# Editing a nanobody against the peptidase ImmA

The target is ImmA, a zinc-dependent peptidase of the M78 family from Rhizobiaceae: MLDEWGTIKSGMNLLPVDVAAIITRLGILYREEPMPREQSGYFRKQGSFFEIGVNSLESPQRKRFTAAHELGHYVLHRDMLEEGEHFDRLFGAAAKANPAYPFAPLHEIQANRFAADILMPADRVIQDFRQLEDLAGVAARYGVSRRAMRIRLESLGQLVPLD

The starting binder is a nanobody (VHH) of 124 residues: QVQLVESGGGLVQAGDSLRLACAASGITDFIDYTGWFRQAPGKEREYIARIMRGSGRTYYADSVKGRYTISRDNAKNTAYLQMNSLKPEDTANYYCAALAVFDFFDDKPLPDYWGQGTQVTVSS

Predicted starting complex, target first:
Amino acid sequence: MLDEWGTIKSGMNLLPVDVAAIITRLGILYREEPMPREQSGYFRKQGSFFEIGVNSLESPQRKRFTAAHELGHYVLHRDMLEEGEHFDRLFGAAAKANPAYPFAPLHEIQANRFAADILMPADRVIQDFRQLEDLAGVAARYGVSRRAMRIRLESLGQLVPLD
Amino acid sequence: QVQLVESGGGLVQAGDSLRLACAASGITDFIDYTGWFRQAPGKEREYIARIMRGSGRTYYADSVKGRYTISRDNAKNTAYLQMNSLKPEDTANYYCAALAVFDFFDDKPLPDYWGQGTQVTVSS
């Protein structure tokens, strides 16, 4: 608990945010490894340590988001895991058919919002968008897809031109 | 953790207007989109309109574009669907839905929360 939020905030000083470095500095094991097409990552408890894995076959933007999402579970929900338990992050129909046990749908929403907050800090992203007025440029600066940046900006009340 | 309650449905005649309301309660600050679906007898559920909570940006299905207007009142956590020039083919059970998922990679996410539905019947 000591320095946890301070470590995270310190890692957010440079863009794109190096989520893997933040994870490592928190003492969480970080792995990239191939996974089935429908799985983006996992979050696991082993003894007194936690592990975050991301699917090495995904794009850099997708891996960064997945790492931030799992970090969200570490920060917000780690007390819900028992020894040897893990959470697999799944996509599409598989995600809806296999709820995020042990996490509830609200916990997934919280982790997604945490990931957005880490990767695209609200005050900074709004300032940069207003100054650059270039969605692709802002997305590149933050290391996220154009789609992700559009969604974030509009969720924050900004109207993003359709081109 | 979020509850959605629809109101405003009923029986009307072709050409009439109706206004549906969807009141949200609970932990609503995670909701990014509120929208409306409808399901006519014997048909698949149809996504007809949505509104972004933050920006107010709207989307409409072609079947209702120009006749339906979605709006919201964030202070009351309520979304509205104004339905004008109603046709018998608009007869359906209308569901309010909320999407709280900020998922960069799910192109067509299913809503996280659903209301119980309100029936709209348009007689000729």

Residues are numbered sequentially along each chain, with no antibody scheme. Every structure and binding outcome here comes from computation rather than experiment.

The site is largely helical. The binder's CDR3 lays F102, F104 and F105 across a mostly hydrophobic surface that includes target F65, M120, A148 and I151. Binder F30, A100, D112 and Y113 gather around target I109, while M52, S55 and R57 of CDR2 surround target E154.

## 1. V101D

Binder V101, in CDR3, only grazes target I109 and N112. The edit replaces its small hydrophobic side chain with an acid.

With V101D, the predicted affinity for the target falls. The variant has no reliably modelled pose, so its contacts are unknown. One possibility is that, in this background, the carboxylate sheds water without gaining enough in return. The starting design is kept.

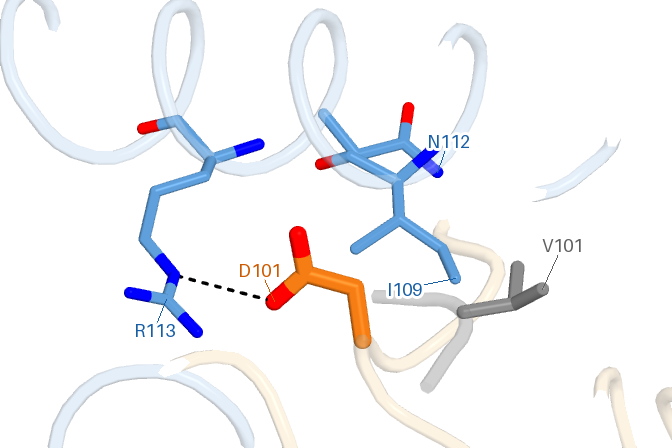
V101D beside target I109, N112 and R113, with the old side chain in gray, the new one in orange and target residues in blue. These views use one predicted model apiece and draw its polar contacts as dashes; the text goes by what most predictions agree on, which may be fewer bonds.

## 2. G54S

Binder G54, in CDR2, lightly touches target E154, S155 and G157, where a helix gives way to a loop. Serine adds a small polar side chain.

G54S weakens the predicted affinity and is dropped. The binder can no longer be placed with confidence, which leaves no contacts to explain the loss.

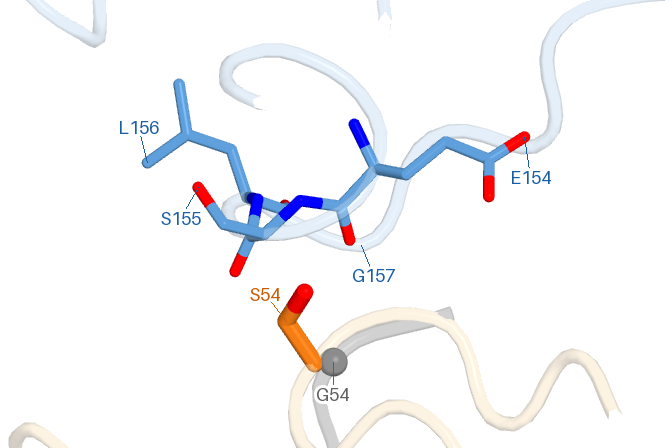
G54S, laid onto the earlier design's pose, with target E154, S155, L156 and G157.

## 3. F30R/D103M

Binder F30, in CDR1, rests against target I109, Q110 and R113, and binder D103, in CDR3, forms a salt bridge with target R89. One edit adds a positive charge and the other removes a negative one.

The computed binding outlook for F30R/D103M is negative, and no dependable pose emerges. Arginine may be repelled by target R113, and methionine cannot keep the salt bridge, but either edit could be responsible. Neither is retained.

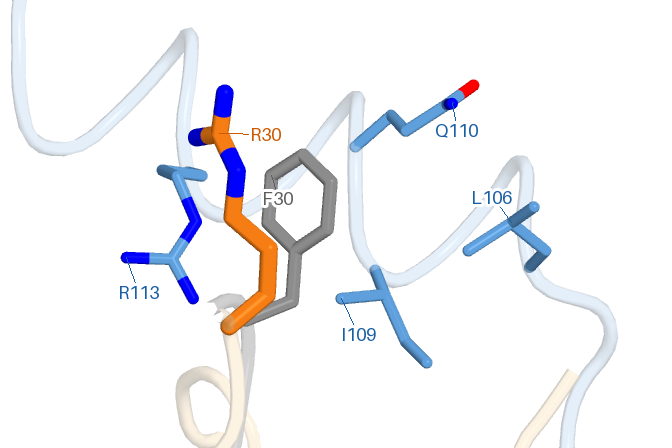
F30R with target L106, I109, Q110 and R113.

## 4. G54L

Binder G54, with its faint contacts to target E154, S155 and G157, now becomes a bulky, hydrophobic leucine.

For the binder carrying G54L, predicted association is about on par with the best design so far. Leucine leans on target L156, and binder F105 reaches target Q61. However, binder S55 loses its backbone hydrogen bond to target E154, binder F102 leaves target I151, and binder D107 loses its salt bridge to target R147. Gains and losses appear to cancel, and glycine stays.

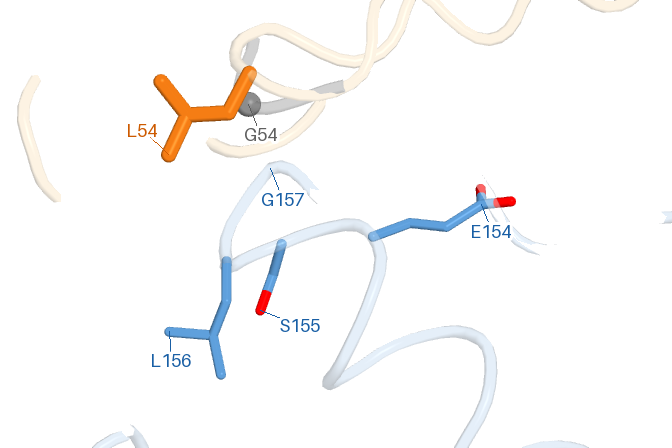
G54L with target E154, S155, L156 and G157.

## 5. L110T

Binder L110, in CDR3, hydrogen-bonds through its backbone to target K96. Threonine is smaller, more polar and branched close to the backbone.

With L110T included, the binder is expected to outbind the best design so far. T110 makes no lasting contact with the target, so the contacts do not explain the gain; an effect on the shape of the loop is possible. L110T is carried forward.

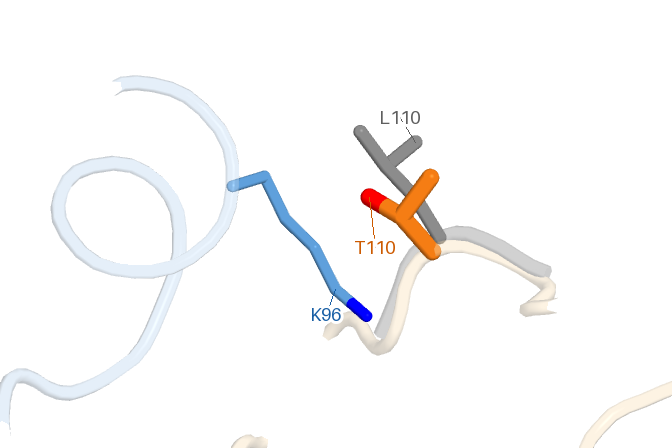
L110T with target K96.

## 6. D32Y/S55F

In the current design, binder D32 of CDR1 just brushes target S155. Binder S55 of CDR2 hydrogen-bonds to target E154, including backbone to backbone, and sits against both that glutamate and target L159. Both binder residues become large aromatics.

Judged against the best design so far, the D32Y/S55F variant's predicted hold is far looser, and its pose is uncertain. Phenylalanine lacks serine's hydroxyl and may crowd a close polar fit, although the tyrosine could also contribute. Both edits are discarded.

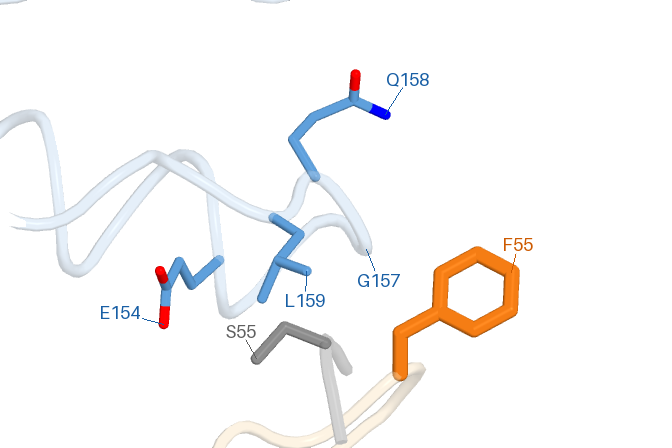
S55F, laid onto the earlier design's pose, with target E154, G157, Q158 and L159.

## 7. P109L

Binder P109, in CDR3, has no persistent contact with the target. Leucine releases the constraint that proline's ring puts on the backbone.

With P109L, predicted affinity stays about where it was. The leucine also finds no steady partner, while binder V101 replaces binder F102 against target I151. This looks like an even trade of hydrophobic contacts, and proline is kept.

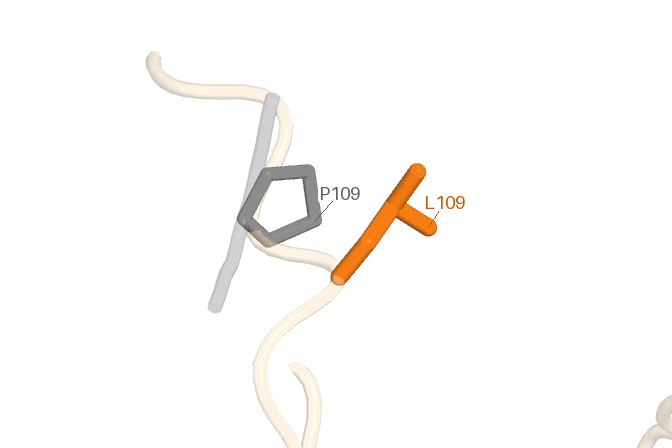
P109L, with no target residue close enough to be drawn.

## 8. D32L/V101D

Binder D32 grazes target S155, and binder V101 currently makes no steady contact. Together the edits take an acid out of CDR1 and put one into CDR3.

D32L/V101D improves the predicted affinity. Binder D101 hydrogen-bonds to target N112, while binder L32 only skims target I151 and S155. Target I151 gains binder M52 as a partner and loses binder F102, and the salt bridge from binder D107 to target R147 disappears.

V101D alone is unfavorable in the starting design, so context seems to matter. D32L or L110T may help accommodate the aspartate, or D32L may simply outweigh its cost. Both edits are carried forward, and neither can take sole credit.

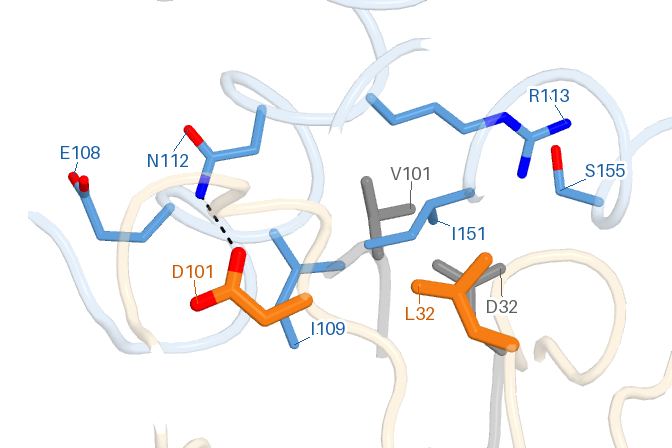
D32L/V101D with target E108, I109, N112, R113, I151 and S155.

## 9. F104Y

Binder F104, in CDR3, nestles among target F65, A116, M120, A148 and I151, and its backbone hydrogen-bonds to target R147. Tyrosine adds a hydroxyl to the ring.

The computed binding outlook for F104Y is strongly negative. The ring keeps most of its neighbors but loses target M120, and the backbone bond goes too. Binder F102 regains target I151, while binder M52 leaves target I151 and S155 and binder S55 loses a hydrogen bond to target E154. The nonpolar pocket probably accommodates the extra length and polarity poorly, shifting the binder. The edit is dropped.

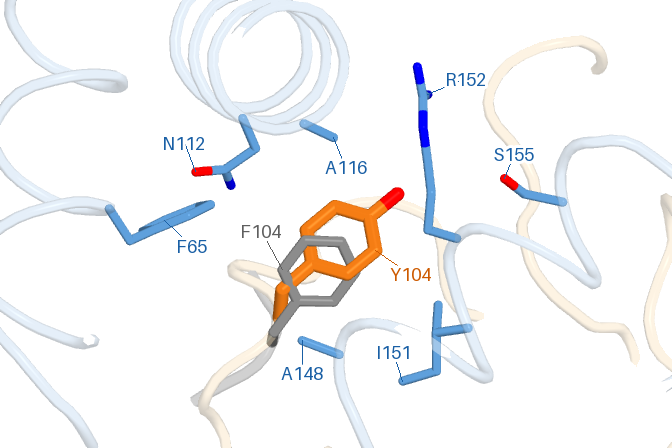
F104Y with target residues including F65, A116, A148 and I151.

## 10. A100I

Binder A100, in CDR3, sets its methyl group against target I109. Isoleucine is also hydrophobic, but larger and branched.

For the binder carrying A100I, predicted association is heavily disfavored relative to the best design so far. No trustworthy pose results. Alanine may already fill the space against this helix, leaving no room for branching, and it stays.

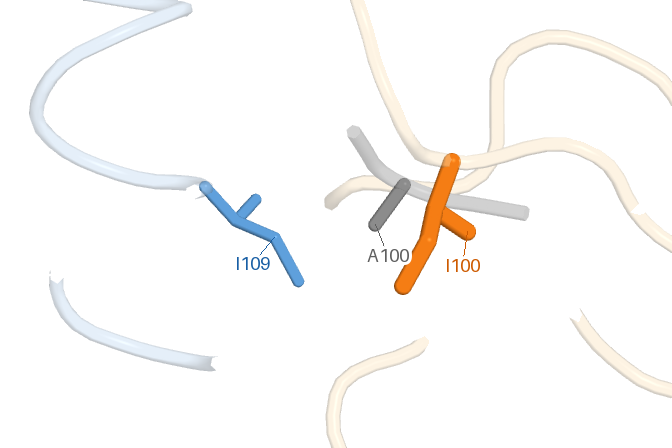
A100I with target I109.

## 11. G54S

Serine at binder position 54 is tried again, now alongside D32L/V101D/L110T. The glycine still makes only glancing contact with target E154, S155 and G157.

With G54S included, the binder is expected to fall far short of the best design so far, and again its placement is unresolved. Size alone is an unlikely cause, since the larger leucine is tolerated in the starting design. A poorly satisfied hydroxyl is one possibility. Glycine is retained.

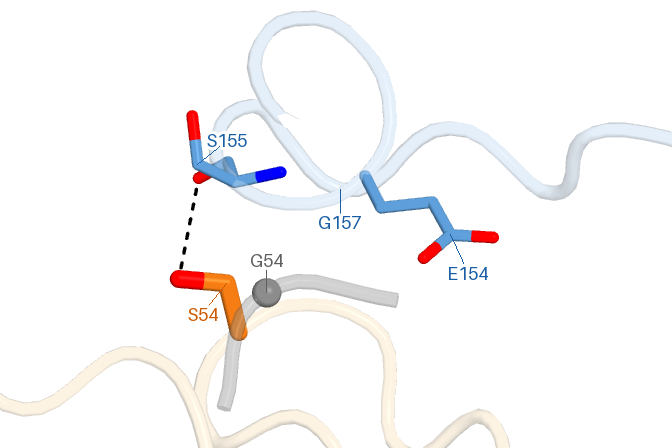
G54S with target E154, S155 and G157.

## 12. F105V/D106E

In CDR3, binder F105 lies against target Q61, R62 and F65, and the backbone of binder D106 hydrogen-bonds to target R147. The edits shrink the first side chain and lengthen the second.

Against the best design so far, the F105V/D106E variant's modelled hold is much looser, with no reliable pose. Valine probably cannot cover the helical surface that the ring does, though the glutamate's effect cannot be separated out. Neither edit is kept.

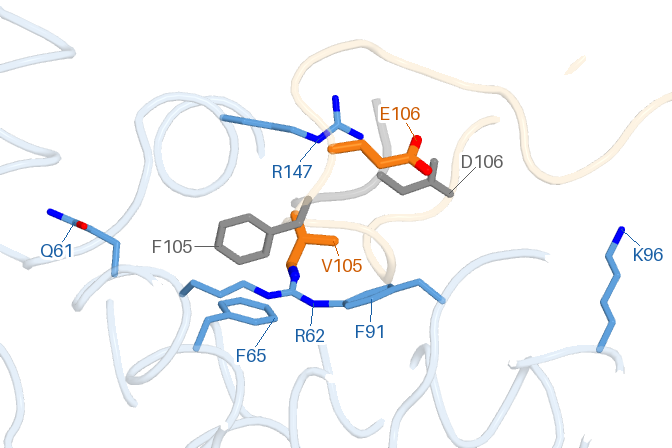
F105V/D106E with target Q61, R62, F65, F91, K96 and R147.

## 13. F104L

Binder F104 still occupies the pocket of target F65, A116, M120, A148 and I151, with its backbone bonded to target R147. Leucine is nonpolar too, but smaller and not flat.

With F104L, predicted affinity rises sharply. L104 keeps contact with target F65, M120 and A148 and gives up the rest. Binder F102 moves off target N112 and R113 and back onto target I151.

A compact side chain plausibly lets the loop seat more comfortably, which would also fit the result for tyrosine. The return of binder F102 to target I151 occurs with F104Y as well, so it cannot be the whole explanation. F104L is carried forward.

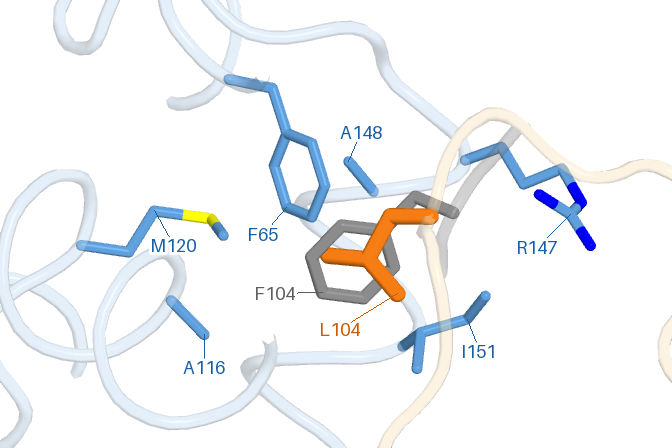
F104L with target F65, A116, M120, R147, A148 and I151.

## 14. D106H/D112Y

Binder D106 bonds through its backbone to target R147, and binder D112 rests on target I109. Both CDR3 acids are exchanged for rings.

D106H/D112Y greatly weakens the predicted affinity. Binder H106 meets target F91, binder Y112 spreads over target P105, E108 and I109, and binder D101 gains a salt bridge to target R147. Yet the backbone bond to that arginine is lost, and binder M52 leaves target S155. The new contacts may come at the price of a less favorable loop position. Both edits are dropped.

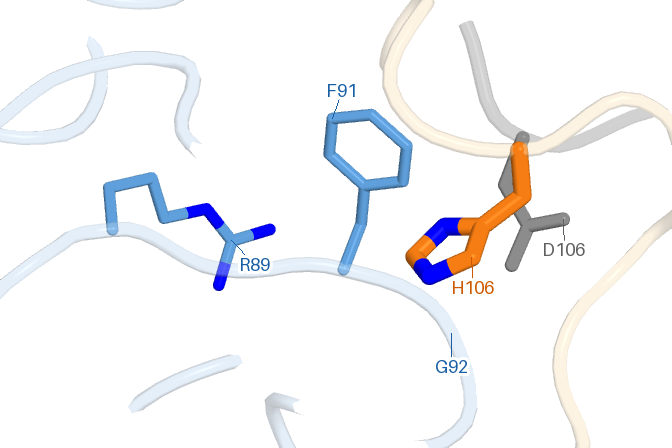
D106H with target R89, F91 and G92.

## 15. F102Y/D112N

In CDR3, binder F102 presses against target I151 and binder D112 against target I109. One edit adds a hydroxyl, and the other turns an acid into a neutral amide.

The computed binding outlook for F102Y/D112N is decidedly negative, by a wide margin. Binder Y102 keeps target I151 and hydrogen-bonds to target R147, but the new asparagine scarcely reaches target I109. In CDR2, M52 loses its packing against target E154 and S155, as does R57 against target E154. The pair may tilt CDR2 away from its patch, and neither edit is retained.

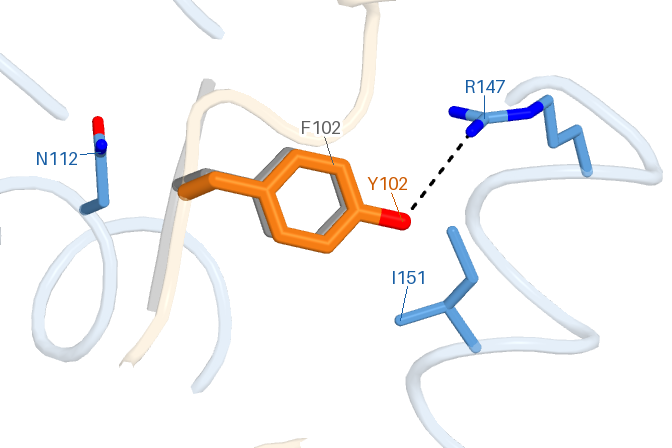
F102Y with target N112, R147 and I151.

## 16. F105W

Binder F105 covers target Q61, R62 and F65. Tryptophan offers a larger aromatic surface with a polar NH group.

For the binder carrying F105W, predicted association is strongly disfavored relative to the best design so far. W105 touches the same target residues, and binder F30 gains target L106, so the contacts do not account for the loss. The larger ring may fit with strain. Phenylalanine stays.

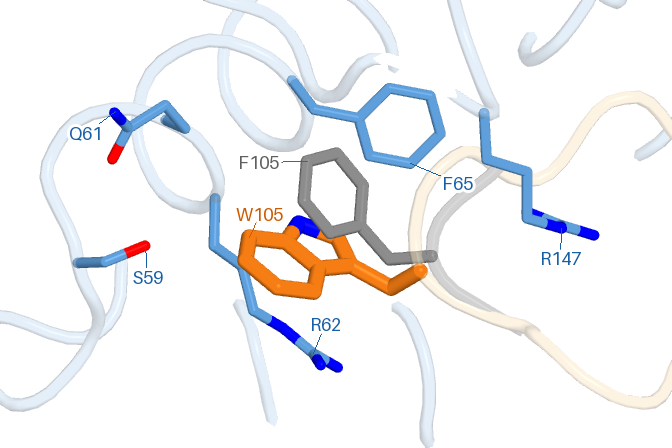
F105W with target S59, Q61, R62, F65 and R147.

## The resulting design

The best design overall is variant 13, which carries D32L/V101D/F104L/L110T: QVQLVESGGGLVQAGDSLRLACAASGITDFILYTGWFRQAPGKEREYIARIMRGSGRTYYADSVKGRYTISRDNAKNTAYLQMNSLKPEDTANYYCAALADFDLFDDKPTPDYWGQGTQVTVSS

It is predicted to bind far better than the starting nanobody, and its interface is modelled with confidence.

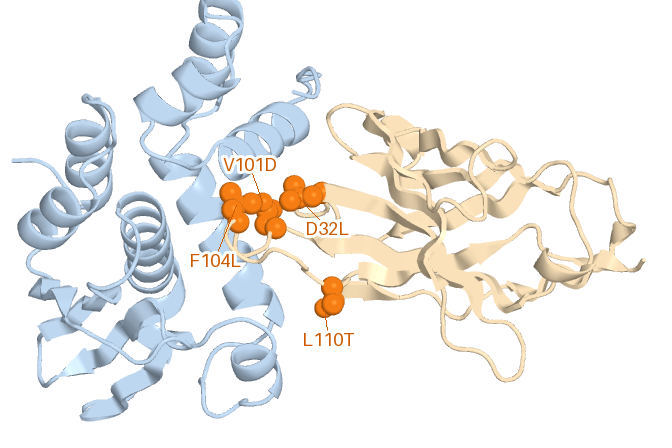
The whole final complex, with the target in pale blue, the binder in pale orange and side chains that differ from the start as orange spheres.

## What this target wants from a binder

The predictions favor closely fitted hydrophobic side chains in CDR3. Leucine at binder position 104 suits the pocket of target F65, M120 and A148, and phenylalanine at 105 suits target Q61, R62 and F65. Binder F102 covers target I151, while the backbone of binder D106 holds target R147. Against target I109, a small alanine is favored at binder position 100, alongside binder F30, D112 and Y113.

In CDR2, the favored designs keep M52, S55 and R57 around target E154, supplying packing, hydrogen bonds and a salt bridge. Threonine at binder position 110 is favored without a steady contact, and binder L32 and D101 are supported only as a pair.

The predictions disfavor serine at binder position 54 and extra bulk at 100, 104 or 105. Paired edits that replace binder F30, S55, D106 or D112 also fare poorly, although the blame cannot be assigned to one residue. On this surface, adding contacts is a poor guide to predicted affinity, and each edit is best judged by how the whole interface responds.